An arginine sits beside a second arginine on a loop of the target, a short-chain dehydrogenase/reductase (SDR) from Phascolarctobacterium, forming a positively charged patch that faces the binder, a nanobody. Every structure here is computed, and each verdict on binding rests on that modelled interface, with nothing measured.

Target sequence: MDKFDFNGKKVLVTGASSGVGREVAILLSAMGAKVVIVARRETELQKTLSLMEGSGHSYRVLDLTDFDGIVETVKDIIAKDGEKLDYIAHCAGLAVPIPLRSMSLANISQIFSSNTYSFMALLKCVAQKRLFNDGGAVVGISSCVGVYGQAANAVYGASKGAMDAFMKSAAKELRPRKIRVNTICPCGIKTEMLANQAVKAIEGDAINELPDYLMLPDKIASIVVALLSDSMQYISGVAIDVDEAKTWED

Starting nanobody: QVQLVETGGGLVQPGGSLRLSCAASGFIVSEYINGWARQVPGKGLEWVSYITDKDVTGYQDSVKGRFTISRDNAKSTVYLQMNSLKPEDTAVYYCATADPDFSFFLGMASWGQGTQVTVSS

Here is the predicted structure of the unmutated complex.
């Protein structure tokens, strides 16, 4: 019995030019889904497309800070073949350090536009019966920084906390249509881990010594795909910690 | 293929200035997050500054007001102007680029070879 069967399903994957989104797109394609991938960089989307199995996949170049552009792109995706979406994997996200004294409306707005408002625009589309099928699901990539906090990431954490709060209300509103909405909260990389990654890459060490967080994309992708699947049909409205029960300091 | 090459390092007296350059090829610099990190002797690598694809800049507290990141898209070059240099700024400085759709410095960052900056009398 196939545990995760996406045959005949149409899926939108954001942030699909690299990282978790790329891995989600590849995995869904291997499971029989028809996948539309979106990101800002056409060359990287073409690379992701080349790694996917099966046929009927497509890509769209889309800036996720453009709320109305997201809505119009989803409408165009449906208009192209007349098929509604069944699933959305929202894997795009922006994390840059902003110390409290360095906050500005501009840097706050960029982070919220990328992380929070983009998700809201997608759920606006899910609410349209002409665009999204009943019985479908949405998974967004949140962060444990929104749960536990981290110095210099207050804006990032706030954006992910807002995403989680929005998700819970959206899940209740979409429940009559049997549409599930969840987020996962992986823990990001501490500053020391990021520093170690750059040192290893620069010294020309073998790729197999990459920092632990580089191994997260394919494992996180597996969790995203599982949460989209019908096997998780009673799971909706939850922000799921994906942190191995680690204690986080700073 | 993405390549980043840093230049402009050297020896400078405390209070002096240097301008680091990062020549980029294989991608459009304005579509990425571009940044600088440094390896301080006896410490791990730490971020210094970044400029996003929307021209939003950020600085570590220890360099804010002294360092300025900029980008010349026509020359595919990222700059770090370093003023009022202190001995604690001594480090190997690396240029880096990251996908704006996937977290700054997570996973898929590309890095240059580095340039030494030494601040001493």
């Amino acid at each position: 019995m196939d545990k995760f069967d996406f045959n005949g399903k149409k899926v939108l994957v954001t942030g699909a030019s690299s990282g978790v989104g790329r891995e989600v797109a590849i995995l869904l394609s291997a499971m029989g889904a028809k996948v539309v991938i979106v990101a800002r960089r056409e060359t990287e989307l073409q690379k992701t497309l080349s790694l996917m199995e099966g046929s009927g996949h497509s890509y769209r170049v889309l800036d996720l800070t453009d709320f109305d552009g997201i809505v119009e792109t989803v409408k165009d995706i449906i208009a192209k073949d007349g098929e509604k979406l069944d699933y959305i994997a929202h894997c795009a996200g922006l994390a840059v350090p902003i110390p409290l004294r360095s906050m500005s409306l501009a840097n706050i707005s960029q982070i919220f536009s990328s992380n929070t408002y983009s998700f809201m625009a997608l759920l606006k589309c899910v609410a349209q019966k002409r665009l999204f099928n009943d019985g479908g699901a949405v998974v967004g990539i949140s962060s444990c920084v929104g749960v536990y906090g981290q110095a210099a990431n207050a804006v990032y954490g706030a954006s992910k906390g807002a995403m989680d709060a929005f998700m819970k209300s959206a899940a209740k509103e979409l429940r009559p249509r049997k549409i599930r909405v969840n987020t996962i909260c992986p823990c990001g990389i501490k500053t020391e881990m990021l520093a170690n990654q750059a040192v290893k890459a620069i010294e020309g060490d073998a790729i197999n010594e990459l920092p632990d967080y580089l191994m997260l994309p394919d494992k996180i992708a597996s969790i995203v795909v599982a949460l989209l699947s019908d096997s998780m049909q009673y799971i909706s409205g939850v922000a799921i910690d994906v942190d191995e029960a680690k204690t986080w300091e700073d | 293929q993405v390549q980043l090459v840093e230049t402009g390092g050297g020896l400078v007296q405390p209070g002096g200035s240097l301008r680091l350059s990062c020549a980029a090829s294989g991608f459009i610099v304005s579509e990425y997050i571009n940044g600088w990190a440094r390896q301080v002797p006896g410490k791990g690598l730490e971020w210094v500054s970044y400029i996003t694809d929307k021209d939003v800049t950020g600085y570590q507290d220890s360099v804010k007001g002294r360092f300025t990141i900029s980008r010349d898209n026509a020359k595919s070059t990222v700059y770090l102007q370093m003023n009022s240099l202190k001995p604690e700024d001594t480090a190997v400085y690396y240029c880096a680029t990251a996908d704006p759709d996937f977290s700054f410095f997570l996973g898929m960052a590309s890095w240059g070879q580095g340039t030494q900056v030494t601040v001493s009398s």

Numbering runs sequentially along each chain. Substituted residues belong to the binder and their partners to the target. The parent sequence is the best design so far.

## Step 1: Position 109

Does changing alanine 109 to phenylalanine, at a CDR3 position with no steady contact, tighten the predicted hold? Seemingly not; the grip loosens. No reliable pose emerges, so contacts cannot explain why. The parent sequence stays.

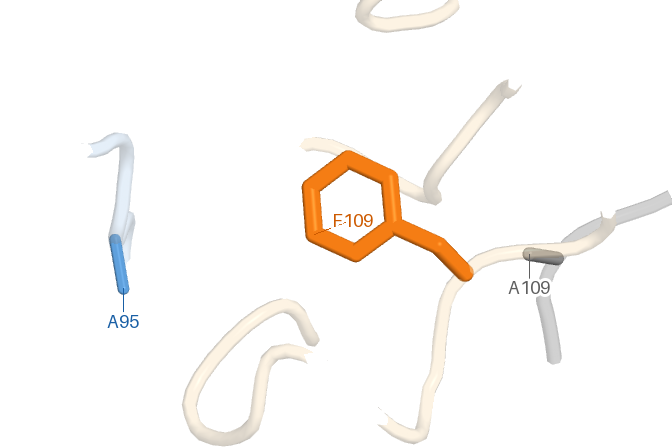
Alanine 109 to phenylalanine near target Ala95, with the old side chain gray, the new one orange and target residues blue. The close-ups each come from a single predicted structure, whose polar contacts are dashed; only those that persist from model to model count as bonds in the text.

## Step 2: Three loops

Tyr32 in CDR1 hydrogen-bonds to and rests against Arg41. Lys54 in CDR2 pairs with Asp63 and touches Thr65 and Gln110, close to like-charged Arg40. Gly107 in CDR3 has no steady partner. Is predicted binding worse or better with tyrosine 32 to glutamate, lysine 54 to threonine and glycine 107 to leucine? Far worse, most likely. The pose is uncertain, and blame cannot be divided.

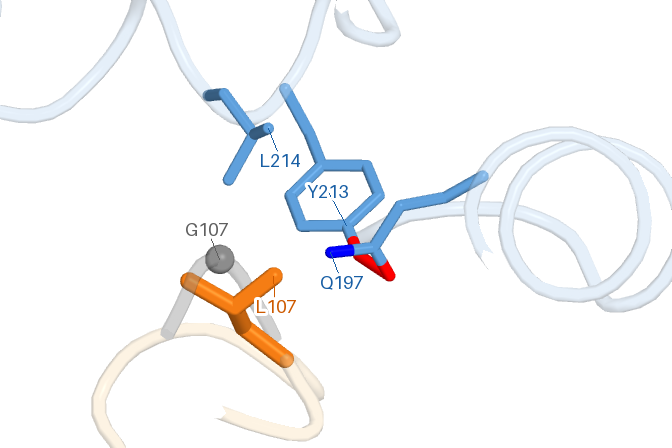
Glycine 107 to leucine, overlaid on the earlier pose, near target Gln197, Tyr213 and Leu214.

## Step 3: Position 32

If we introduce tyrosine 32 to arginine, replacing the ring against Arg41, should the binder improve? No, expect a decline. No dependable pose forms; losing the ring and setting two positive charges together may both hurt.

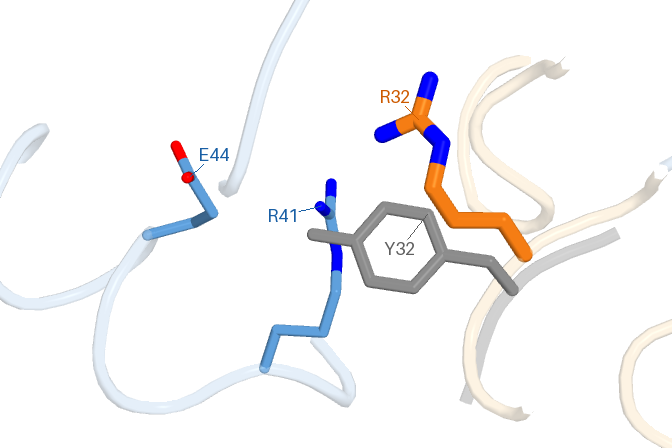
Tyrosine 32 to arginine near target Arg41 and Glu44.

## Step 4: Positions 54 and 104

Lys54 sits between Asp63 and Arg40, while Phe104 in CDR3 grazes Ala95. Do lysine 54 to histidine and phenylalanine 104 to glutamate tighten the modelled hold? Seemingly yes, and both are kept.

In a shifted pose, His54 hydrogen-bonds to Asp63, Thr65 and Gln110, and Glu104 to Ser143 and Tyr156, while binder Phe102 leaves Gly19 and Val20. Less repulsion from Arg40 or the new polar bonds could be responsible.

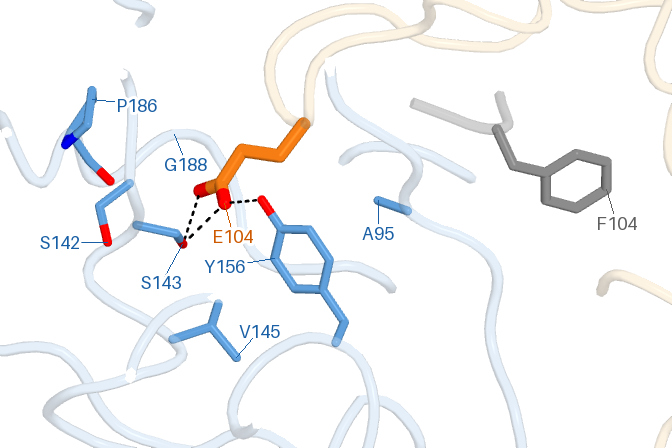
Phenylalanine 104 to glutamate, with the old binder overlaid on the new pose, near target Ala95, Ser143 and Tyr156.

## Step 5: Positions 53, 54 and 104

Asp53 in CDR2 forms a salt bridge with Arg40, and His54 and Glu104 make the bonds just described. Does predicted binding worsen or improve with aspartate 53 to tyrosine, histidine 54 to asparagine and glutamate 104 to aspartate? It most likely worsens greatly. No pose is trustworthy, though losing the charge pair is a plausible contributor.

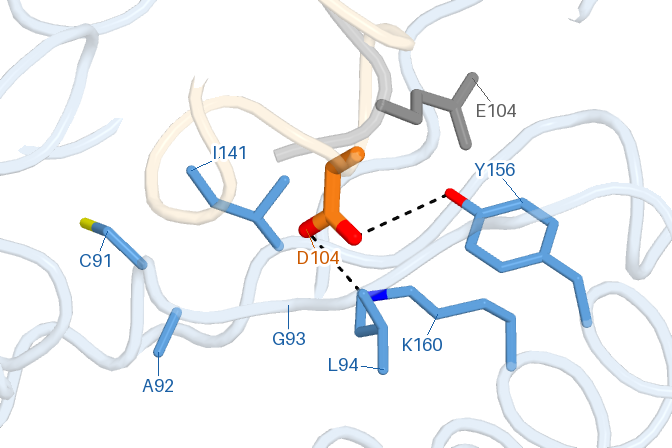
Glutamate 104 to aspartate near target Ile141, Tyr156 and Lys160.

## Step 6: Positions 32, 101 and 103

Tyr32 leans on Arg41; in CDR3, Asp101 bonds to Arg40's backbone and Ser103 brushes Cys91 and Gly93. Should we expect improvement from tyrosine 32 to asparagine, aspartate 101 to glycine and serine 103 to valine? No, expect a steep decline. The binder has no convincing placement, perhaps because both arginines lose a partner.

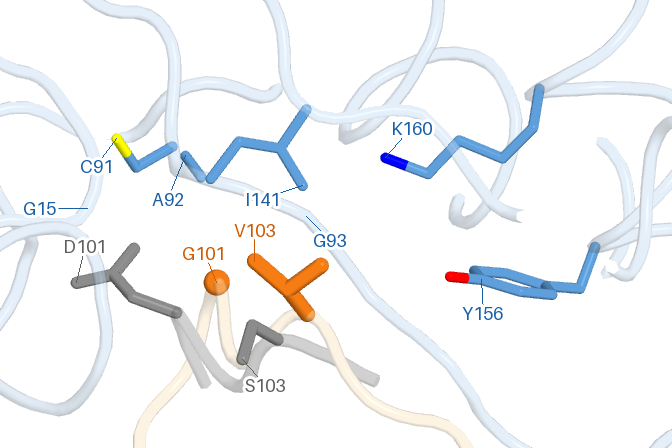
Aspartate 101 to glycine and serine 103 to valine near target Gly15, Cys91 and Gly93.

## Step 7: Position 56

Val56 in CDR2 lies against Ala106, Asn107 and Gln110. Does valine 56 to isoleucine strengthen the predicted grip? Seemingly yes, and it joins the parent sequence.

Ile56 still meets Ala106 and Asn107, the pose shifts, and binder Phe102 regains Gly19. The extra carbon may fit this helix surface better, although the contacts alone do not show it.

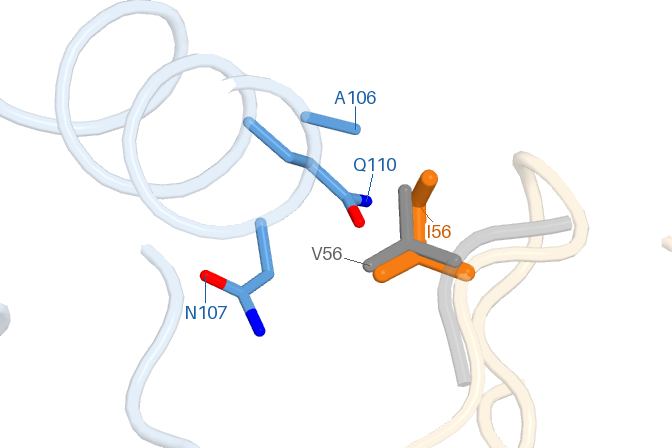
Valine 56 to isoleucine beside target Ala106, Asn107 and Gln110.

## Step 8: Positions 50, 56 and 100

Tyr50 in CDR2 covers Val96 and Pro97, bonding to the latter's backbone. Ile56 meets Ala106 and Asn107; Pro100 in CDR3 skims Arg41, Gly93 and Leu94. Is modelled binding worse or better with tyrosine 50 to phenylalanine, isoleucine 56 to valine and proline 100 to leucine? Much worse, most likely.

Phe50 still packs but lacks the bonding hydroxyl, Val56 undoes the previous step, and Leu100 adds little. Binder Asp101 also loses its Gly93 bond, perhaps because proline helps shape the loop.

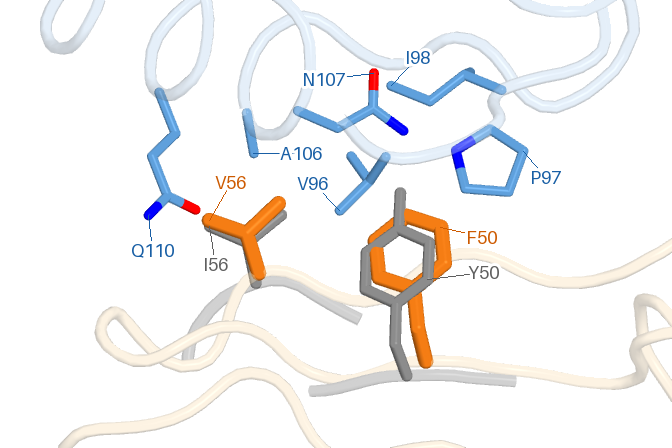
Tyrosine 50 to phenylalanine and isoleucine 56 to valine near target Val96, Pro97, Ala106 and Asn107.

## Step 9: Three aromatic positions

Tyr32 meets Arg41, Tyr50 covers Val96 and Pro97, and Phe102 in CDR3 touches Gly19 and bonds to Gly93. Would tyrosine 32 to tryptophan, tyrosine 50 to serine and phenylalanine 102 to histidine help? No, expect a large decline.

In a shifted pose, His102 gains Gly15 and Cys91, but Trp32 meets Arg41 without a hydrogen bond and Ser50 hardly reaches Val96. The tyrosines' lost contacts probably outweigh the gains.

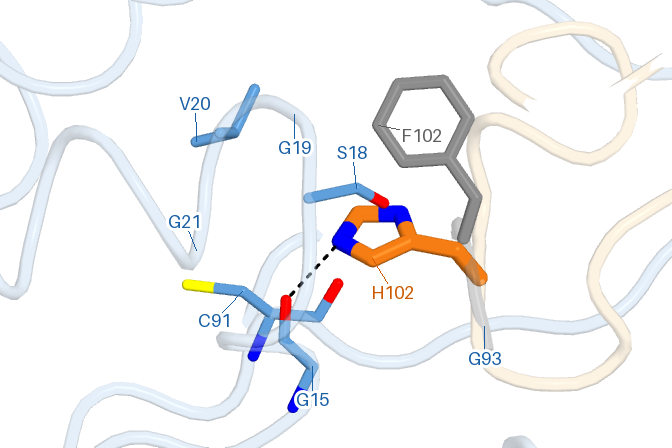
Phenylalanine 102 to histidine near target Gly15, Gly19, Cys91 and Gly93.

## Step 10: Positions 54, 102 and 104

His54 bonds to Asp63, Thr65 and Gln110, and Phe102 touches Gly19 and Gly93. Glu104 now only brushes Ala95 and Ile141. Do histidine 54 to tyrosine, phenylalanine 102 to glycine and glutamate 104 to aspartate tighten the predicted hold? Seemingly not; it loosens sharply. The pose is unresolved, though tyrosine may fit poorly among histidine's polar partners.

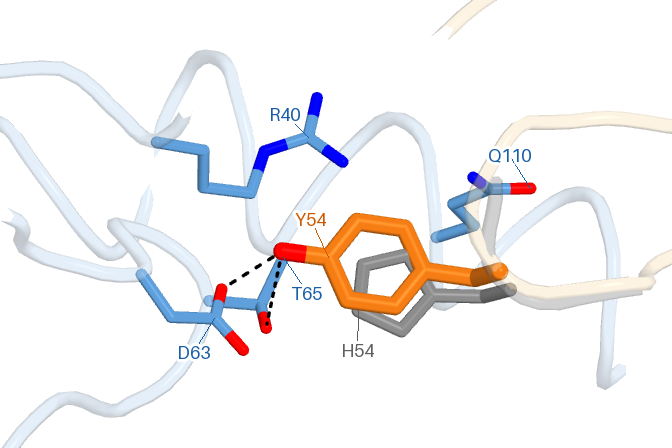
Histidine 54 to tyrosine near target Arg40, Asp63, Thr65 and Gln110.

## Step 11: Positions 33 and 103

Ile33 in CDR1 rests on Leu94, and Ser103 grazes Gly93. Does computed binding fall or rise with isoleucine 33 to valine and serine 103 to phenylalanine? Most likely it falls.

Phe103 reaches Gly93, Ile141 and Ile189, but the pose shifts, Val33 scarcely meets Leu94, and binder Phe102 leaves Gly19. Lost hydrophobic contact or a displaced loop could explain it.

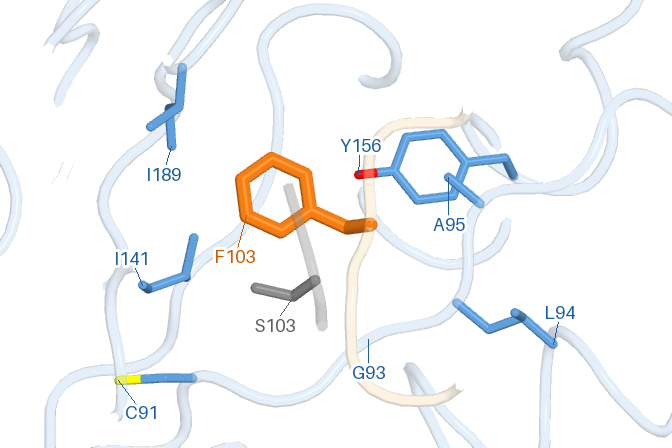
Serine 103 to phenylalanine near target Gly93, Ile141 and Ile189.

## Step 12: Positions 32, 99 and 105

Tyr32 and CDR3's Asp99 both engage Arg41, the aspartate through a salt bridge; Phe105 skims Ala95 and Gln150. Should tyrosine 32 to arginine, aspartate 99 to threonine and phenylalanine 105 to leucine improve matters? No, expect a severe decline. No credible pose appears. Arg32 already fares badly alone, and removing the nearby acid may compound that.

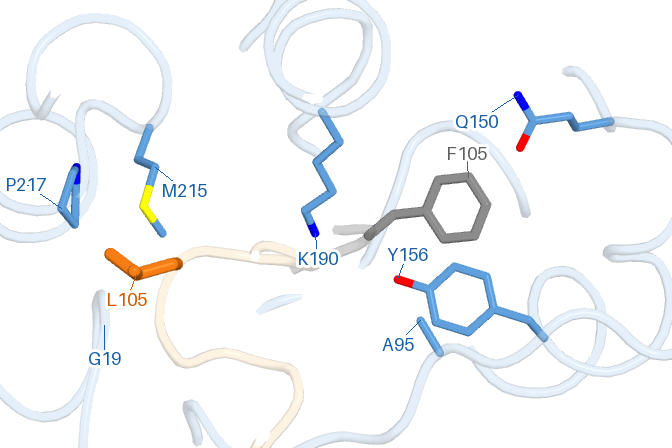
Phenylalanine 105 to leucine, overlaid on the earlier pose, near target Ala95, Gln150 and Tyr156.

## Step 13: Position 108

Met108 in CDR3 just reaches Gln197. Does methionine 108 to asparagine firm up the predicted grip? Seemingly not; it stays similar. Asn108 finds no steady partner, suggesting a peripheral position, and the parent sequence is unchanged.

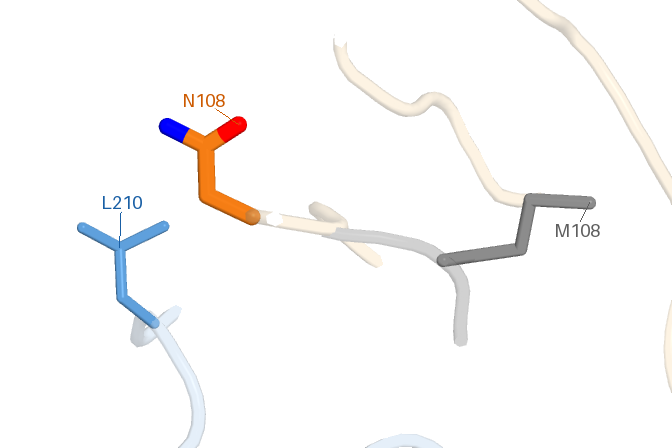
Methionine 108 to asparagine, with the old binder overlaid on the new pose, near target Leu210.

## Step 14: Positions 102, 103 and 108

Phe102 touches Gly19 and bonds to Gly93, while Ser103 and Met108 graze Gly93 and Gln197 respectively. Is predicted binding worse or better with phenylalanine 102 to glycine, serine 103 to glycine and methionine 108 to asparagine? Better, most likely, and all three are kept.

Both glycines bond backbone to backbone with Gly93, Asn108 brushes Ser18, and binder Pro100 settles against Arg40. Since Asn108 alone changes little, the flexible glycine pair probably helps the loop nestle closer. Gly102 also appears in step 10's decline, so context matters.

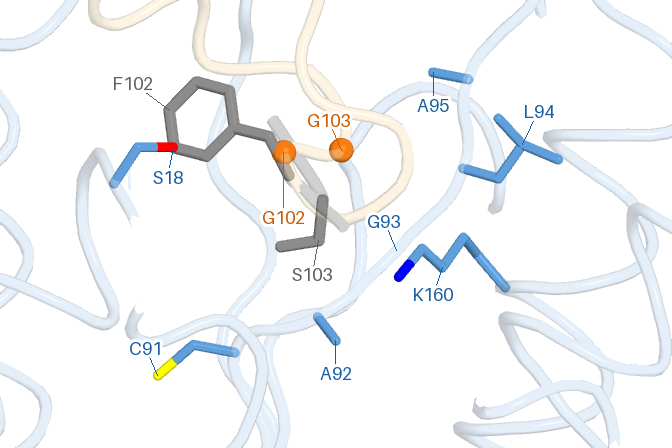
Serine 103 and phenylalanine 102, each changed to glycine, near target Cys91, Gly93 and Leu94.

## Step 15: Positions 102, 106 and 108

Gly102 bonds to Gly93, Leu106 in CDR3 skims Met193, Leu194 and Gln197, and Asn108 brushes Ser18. Should we expect gains from glycine 102 to phenylalanine, leucine 106 to proline and asparagine 108 to serine? No, expect a large decline.

The pose shifts: Phe102 trades the Gly93 bond for Gly19 contact, Pro106 has no steady partner, Ser108 grazes Thr191 and Leu194, and binder Pro100 leaves Arg40. A bulkier, stiffer loop may fit less well.

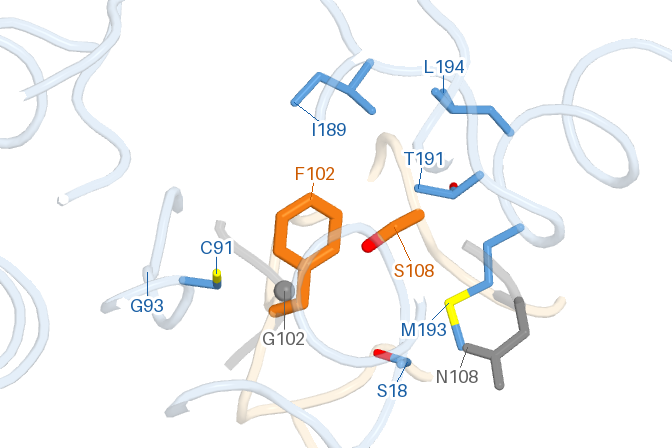
Glycine 102 to phenylalanine and asparagine 108 to serine near target Ser18, Gly93, Thr191 and Leu194.

## What does this target want?

The best design comes from step 14 and carries His54, Ile56, Gly102, Gly103, Glu104 and Asn108. It is predicted to bind far better than the start, with moderate confidence in its interface.

Final nanobody: QVQLVETGGGLVQPGGSLRLSCAASGFIVSEYINGWARQVPGKGLEWVSYITDHDITGYQDSVKGRFTISRDNAKSTVYLQMNSLKPEDTAVYYCATADPDGGEFLGNASWGQGTQVTVSS

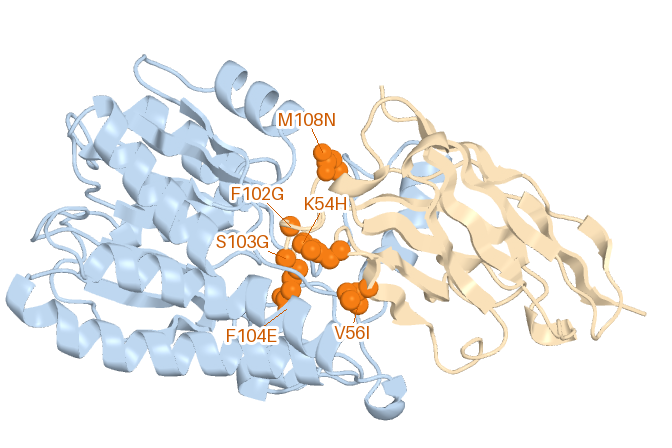
The final complex, with the target pale blue, the binder pale orange and side chains that differ from the start as orange spheres.

The predictions favor binder aspartates at 53, 99 and 101 and tyrosine at 32 around target Arg40 and Arg41. They favor polar His54 facing target Asp63, Thr65 and Gln110, and hydrophobic Ile56 against Ala106 and Asn107. Binder Tyr50 offers both ring and hydroxyl to the target's Val96–Pro97 stretch, while binder Ile33 covers Leu94. Glycines at binder 102 and 103 suit backbone bonding to target Gly93. Binder Glu104's role is less certain, since its hydrogen bonds do not persist.

The predictions argue against arginine at binder 32 and phenylalanine at 109. More tentatively, because these substitutions come in groups, they discourage removing those aspartates or Tyr50's hydroxyl, or adding bulk at 102 and 103.